Side-chain substitutions in a minibinder against CheW

The target was CheW from Solirubrobacterales, a coupling protein of bacterial chemotaxis. All structures and outcomes here were computed, and none was tested by experiment.

Target sequence: MSTPTTRAAAPTTQQLVVLALGSEEYAVPIGHVQEIISYTAPRPVPSSDPCCRGVISLRGKIIPVFDLAMQLGVFAEPADDQRIVILEGPAGIAGVIVDDVDEVLEVDESDFEPMPQSGSAAVESVVEMKDRLIVLLAPDRLLEGLI

Starting binder, 94 residues: NRRNLTPREQEQEILNRRYEQALIRLVKEVFRLIDEILAVDPVTERSRREIAREVRRLVRRNIHRMPIYSEREVNDFIDRLARRYIERHARAQQ

The predicted pose of the binder on its target:
Amino acid sequence: MSTPTTRAAAPTTQQLVVLALGSEEYAVPIGHVQEIISYTAPRPVPSSDPCCRGVISLRGKIIPVFDLAMQLGVFAEPADDQRIVILEGPAGIAGVIVDDVDEVLEVDESDFEPMPQSGSAAVESVVEMKDRLIVLLAPDRLLEGLI
Amino acid sequence: NRRNLTPREQEQEILNRRYEQALIRLVKEVFRLIDEILAVDPVTERSRREIAREVRRLVRRNIHRMPIYSEREVNDFIDRLARRYIERHARAQQ
Repeated sequence: MSTPTTRAAAPTTQQLVVLALGSEEYAVPIGHVQEIISYTAPRPVPSSDPCCRGVISLRGKIIPVFDLAMQLGVFAEPADDQRIVILEGPAGIAGVIVDDVDEVLEVDESDFEPMPQSGSAAVESVVEMKDRLIVLLAPDRLLEGLI
Repeated sequence: NRRNLTPREQEQEILNRRYEQALIRLVKEVFRLIDEILAVDPVTERSRREIAREVRRLVRRNIHRMPIYSEREVNDFIDRLARRYIERHARAQQ
């Protein structure tokens, strides 16, 4: 006895937006990226968070903006032509400053290797492909730590 | 949340991020080591054993840079990544 037809399993791939911070590559799932804008200097606000750079106004919404490199412990000179990536999740919306947005990659979920537990809450896993090591961020936990 | 962290807790979070970065750098060093060995040797049981020895040596030399991780955790993580990386080389040889 056999079932001659089964619904084909959906591909277990993820589309990732790849972010540059210095010579390092990070990524977030595309579903958490609301939009990407050219860098504009945030207006400073009082904050106890050293990563907070201030706020920007985007279509009438006030969005807090954070230094992602500082949040992740990445030491690099800021690029000349930075971007702000607007991230969205259950905790809310925040912008993160990155040096560049490289591309959208499609990556098989089985290729992710979880980071060991005791690290940063913001980093979930890494994936190796084509001589690149891409560090996958956990956007929900990242946003919870920011806002 | 980050608003309620004491100065000591804030310093520890910064250190943890640096240690995490050290682990990420170690992975890149491991891949470079594998590339160097496999540039002159094909993937065989002999080269796999050589890689395993050299990776363990590299982890031992670097574990002090990332004290939040046990050597076991790092070895397990590195071994899984190295295995996948070596298997990509093996497929390319066929």

The site centered on target strands bearing hydrophobic V126, L133 and V135, beside a loop carrying M115 and P116. Around them lay the acidic E24, D111, E113, E128 and D131, with Q71 and L72 on a helix to one side. The binder faced this surface mainly with its first and third helices. The starting sequence served as the initial working design.

Round 1 made F77→I and L81→F in the binder's third helix. F77 had lain across target E113, P114, M115, P116 and V126, and L81 against E113 and V126. With both made, predicted recognition of the target deteriorated sharply. F81 additionally reached target E128 and L133, but I77 kept only M115. The shorter, branched isoleucine probably could not cover the surface the flat ring had, though F81 may have shared the blame.

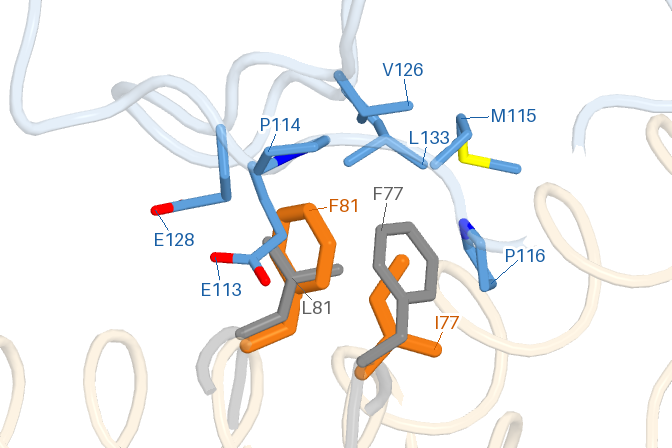
F77→I and L81→F near target E113, M115, P116, V126 and L133, with old side chains gray, new ones orange and target residues blue. In every panel, a dashed line is a polar contact in that particular model; the text counts only contacts that most of the models share.

Round 2 combined R3→K, R80→E and R84→E. Binder R3 had only grazed target S48, while R80 and R84 formed salt bridges to target E113 and D111, respectively. With these substitutions present, the binder's modelled hold loosened greatly. No reliable pose emerged, but setting glutamates opposite acidic residues would plausibly have turned attraction into repulsion.

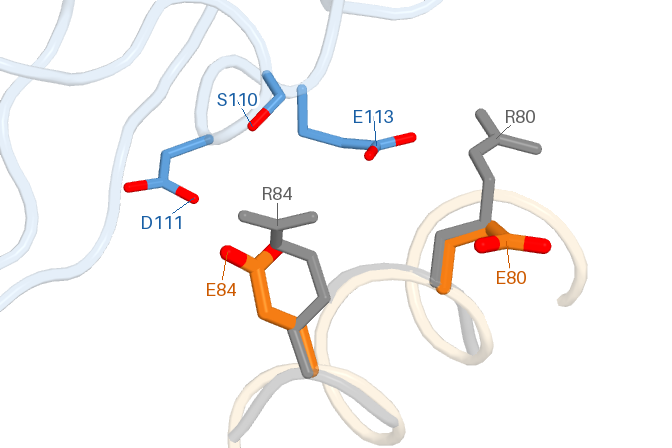
R80→E and R84→E, laid onto the earlier design's pose, beside target S110, D111 and E113.

Round 3 made R17→K, Q21→Y and K28→A in the first helix. R17 had hydrogen-bonded to the target's Q71 backbone, Q21 to target Y26 and the L72 backbone, and K28 had paired with target E24 while resting on L133. When the binder took these on, its predicted engagement was severely impaired. K17 moved to target A122, Y21 turned to E24 and V74, and A28 scarcely reached L133. Losing the original polar anchors together was a likely cause.

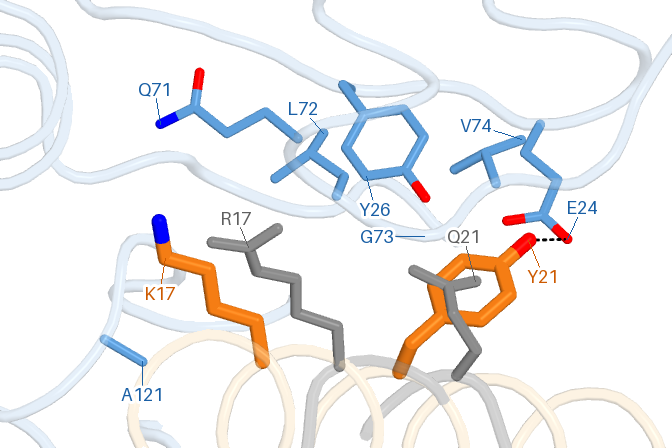
Q21→Y and R17→K among target E24, Y26, Q71, L72 and V74.

Round 4 tried R18→A, F77→Y and R84→Y. Binder R18 had brushed target F75, F77 covered the patch around M115, and R84 held D111 and the S110 backbone. Judged against the working design, the set conferred greatly diminished predicted binding. The variant could not be placed with confidence, so contacts offered no explanation, although a neutral tyrosine at 84 could not have replaced the salt bridge.

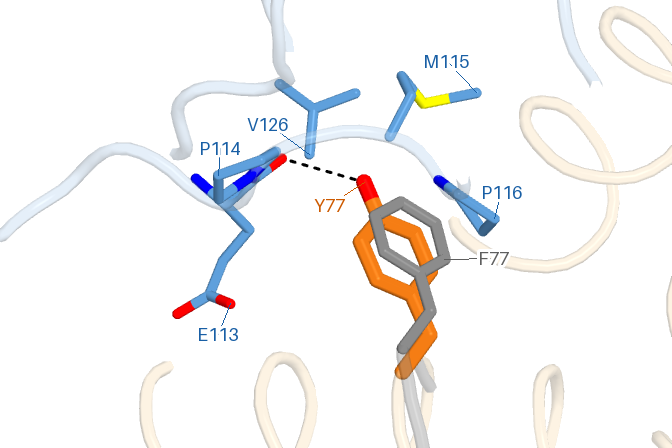
F77→Y beside target E113, P114, M115, P116 and V126.

Round 5 paired K28→Y with Y69→H. K28 had bridged to target E24, and Y69, in a binder loop, had rested on target P116 and G119. The effect on computed binding was a reduction. Y28 still touched target E24 and L133, without the charge pair, while H69 kept P116 and hydrogen-bonded to the S118 backbone. Binder R17 and Q21 also lost hydrogen bonds, so the new interactions apparently did not repay the losses.

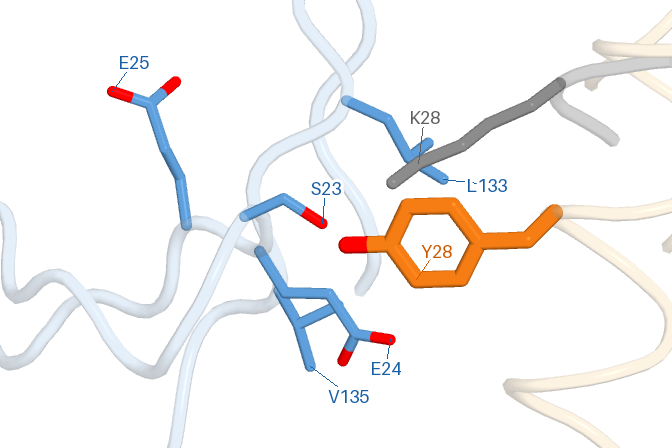
K28→Y near target E24, L133 and V135.

Round 6 made L23→V and F77→Y. Both original binder residues had leaned on target M115 and P116. Versus the working design, this variant was predicted to be much the weaker binder. V23 lost target P116, as did binder E73, and Y77 gained a hydrogen bond to the target's E113 backbone but left V126. This suggested that hydrophobic coverage mattered more here than an added polar contact, though neither substitution was tested alone.

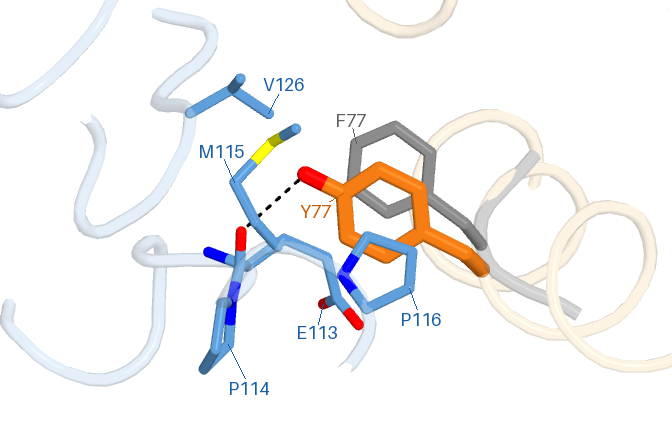
F77→Y against target E113 through P116 and V126.

Round 7 combined R17→K and Y85→K. R17 had contacted target Q71 and L72, and Y85 had lain against target E128. Once both were made, predicted recognition improved, and the pair entered the working design. K17 kept the hydrogen bond to the target's Q71 backbone, while K85 formed salt bridges with E128 and D131. A positive charge beside these acids seemed the likelier source of the gain, but the two effects were not separated. Evidently K17, also present in round 3, could be accommodated.

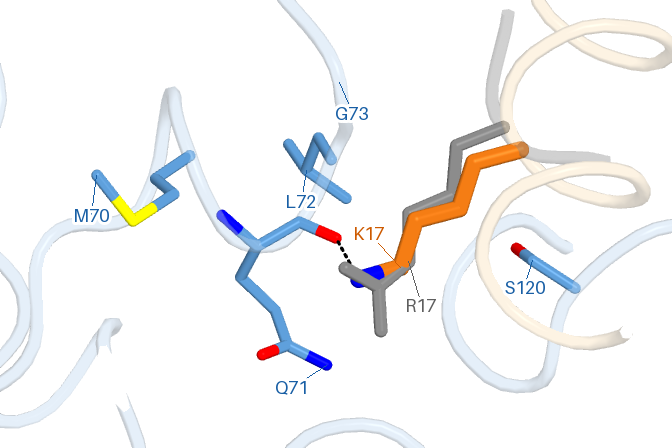
R17→K beside target M70, Q71, L72 and G73.

Round 8 made I68→Y, F77→H and R80→N. Binder I68 had only skimmed target Q117, F77 spanned E113 through P116 and V126, and R80 paired with E113. With the new residues in place, the modelled hold loosened. Y68 spread over target Q117 through G119, but H77 lost V126 and N80 offered E113 a hydrogen bond in place of a salt bridge. The added loop contact probably could not offset a more polar ring and a missing charge.

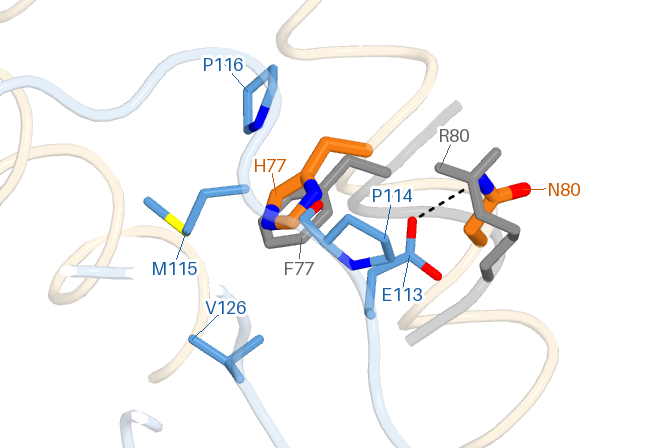
F77→H and R80→N facing target E113, P114, M115, P116 and V126.

Round 9 tried K17→Y and I24→A. K17 had bonded to the target's Q71 backbone, and binder I24 had sat on target V135. On taking up the pair, the binder was expected to engage far less well. Y17 made wider contact, touching target Q71, L72, A121 and A122, whereas A24 hardly reached L133 or V135. A gap over these hydrophobic strand residues was a plausible cost, although the tyrosine could also have contributed.

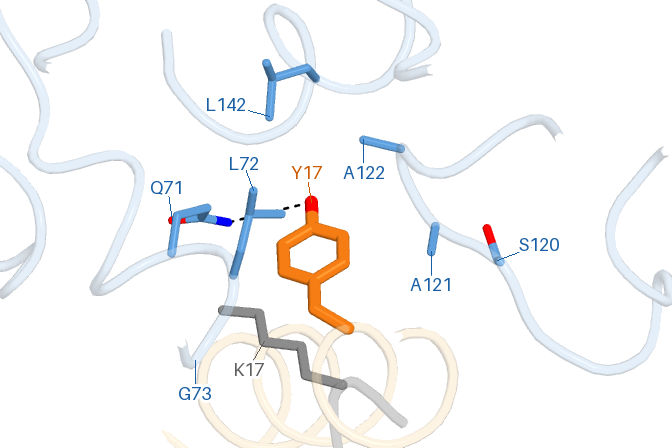
K17→Y among target Q71, L72, A121 and A122.

Round 10 made the conservative substitutions E20→D and Y69→F. In the working design, binder E20 only lightly touched target M115 and V123, and Y69 rested on P116 and Q117. Compared with that design, the pair conferred essentially no change in predicted binding and was not kept. D20 met target M115 and G119 and bonded to the S120 backbone, while F69 lay on P116, S118 and G119. The tyrosine hydroxyl appeared dispensable, and the extra contacts brought no evident benefit.

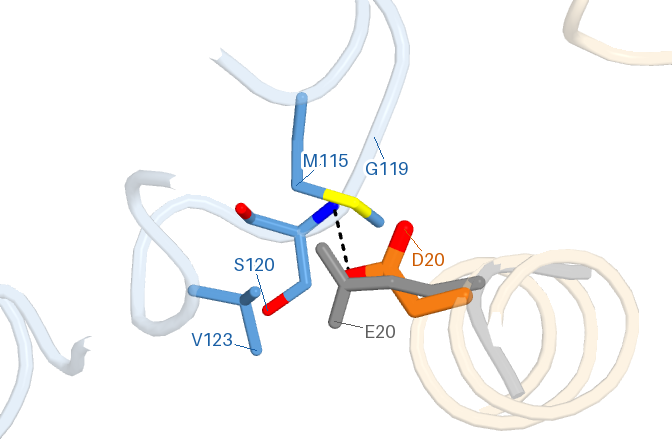
E20→D near target M115, G119, S120 and V123.

Round 11 combined R2→Y, L23→P and R80→I. Binder R2 had paired with target D49 and bonded to Q71, L23 had covered M115 and P116, and R80 had paired with E113. The computed effect on binding was a large reduction. Y2 lay along target D49 through C51 and I80 against E113, neither able to form a salt bridge, and P23 made no lasting contact. Proline, lacking a backbone NH, may also have distorted the first helix.

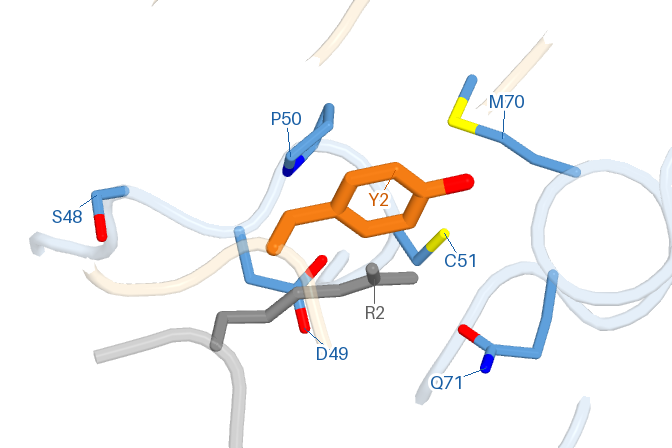
R2→Y beside target D49, P50, C51 and Q71.

Round 12 made K17→F, Y69→A and R84→M. K17 had bonded to the target's Q71 backbone, Y69 had lain on P116 and Q117, and R84 bridged D111 and E113. Set beside the working design, the variant was predicted to bind far more weakly. F17 shifted to target L72 and G73, A69 barely reached Q117, and M84 merely touched D111. Each had given up a hydrogen bond, a ring contact or a charge pair, and any of these losses could have mattered.

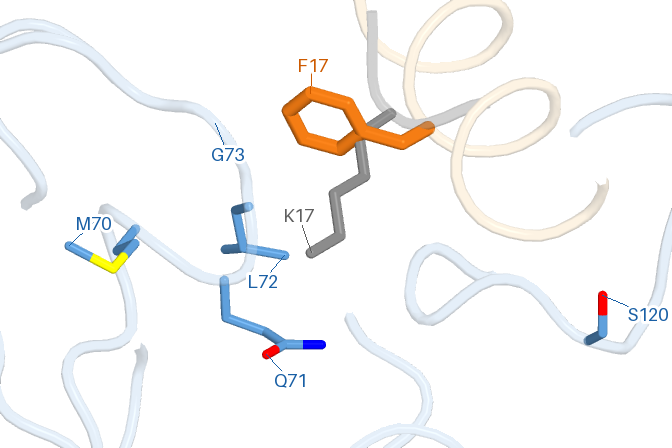
K17→F near target Q71, L72 and G73.

Round 13 tried E20→L, V27→R and F31→V in the first helix. E20 had grazed target M115 and V123, V27 touched L133, and F31 touched both L133 and E128. With these made, predicted recognition deteriorated. L20 settled on target V123 and R27 gained a salt bridge to E24, but V31 lost E128, and binder L81 came away from target E113 and V126. The altered side-chain sizes around L133 may have disturbed how the two helices sat.

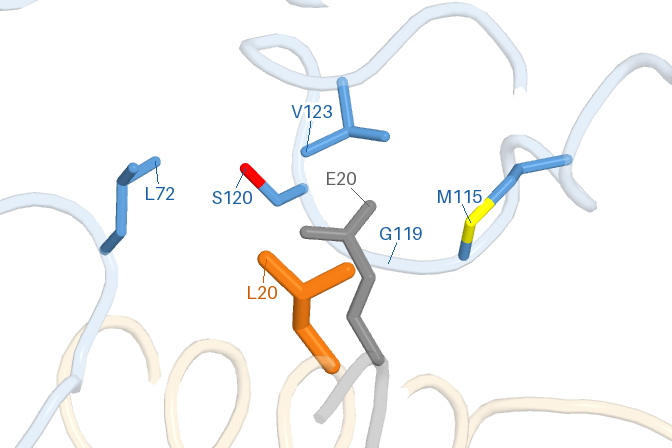
E20→L near target M115, S120 and V123.

Round 14 combined Q10→R, E20→L and I68→S. Binder Q10 had no persistent target contact, E20 was marginally near target M115 and V123, and I68 near Q117. In their presence the modelled hold tightened, and all three joined the working design. L20 packed against target S120 and V123, R10 stayed clear of the target, and S68 only brushed S118, to which binder E73 gained a hydrogen bond. Leucine plausibly suited the nonpolar V123 better than glutamate had. Its presence in round 13, however, showed that it did not guarantee a gain, and the other substitutions may have helped.

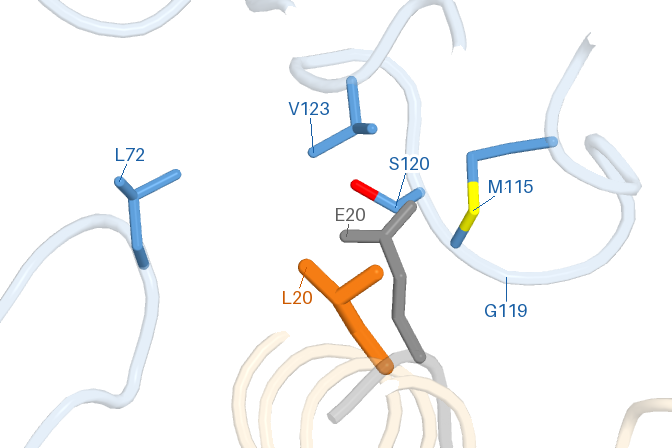
E20→L beside target L72, M115, S120 and V123.

Round 15 made V27→I, K28→L and F31→L. All three binder residues had touched target L133, with K28 also bridging to E24 and F31 reaching E128. If the binder took on this set, its engagement was expected to be roughly preserved, so the working design stood. I27 and L28 remained on target L133, and L31 kept only E128. The salt bridge to E24 thus seemed dispensable in this hydrophobic setting, which cautioned against blaming its loss alone in rounds 3 and 5.

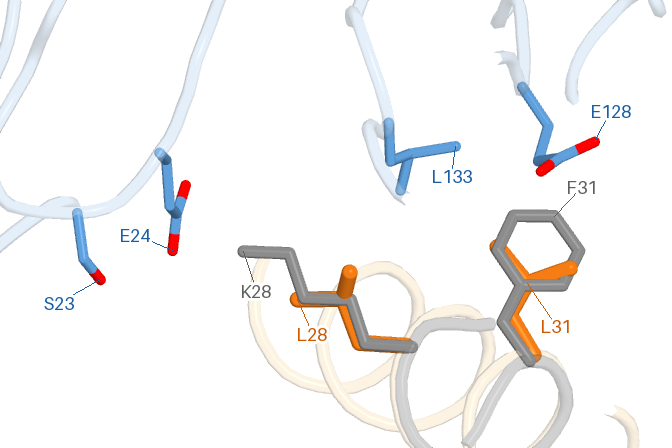
F31→L and K28→L near target E24, E128 and L133.

The best design was that of round 14, carrying Q10→R, R17→K, E20→L, I68→S and Y85→K. It was predicted to bind better than the start, with a confidently modelled interface, although binder D35 lay near the like-charged target D131.

Final sequence: NRRNLTPREREQEILNKRYLQALIRLVKEVFRLIDEILAVDPVTERSRREIAREVRRLVRRNIHRMPSYSEREVNDFIDRLARRKIERHARAQQ

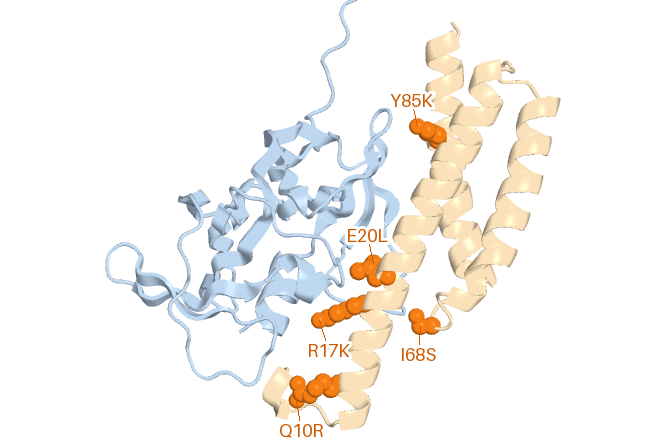
The whole final complex, with the target pale blue, the binder pale orange and side chains that differ from the start as orange spheres.

Since substitutions always came in groups, the preferences at single positions remained inferences. The predictions favored a hydrophobic center: binder F77 across target P114, M115, P116 and V126, L23 and an aromatic residue at 69 on P116, L81 on V126, I24 on V135, and L20 against V123. Binder positions 27, 28 and 31, around target L133, tolerated a set of medium-sized aliphatic residues.

Around that center they favored positive charge, with binder R80 and R84 facing target E113 and D111, K85 and R88 facing E128, K85 also reaching D131, and R2 facing D49. Binder K17 and Q21 supplied hydrogen bonds to the target's Q71 and L72 backbone and to Y26. The predictions disfavored designs that replaced F77, shrank L23, I24 or Y69, put proline in the first helix or a ring at 17, or removed or reversed the charge at 80 or 84, even when they gained contacts elsewhere.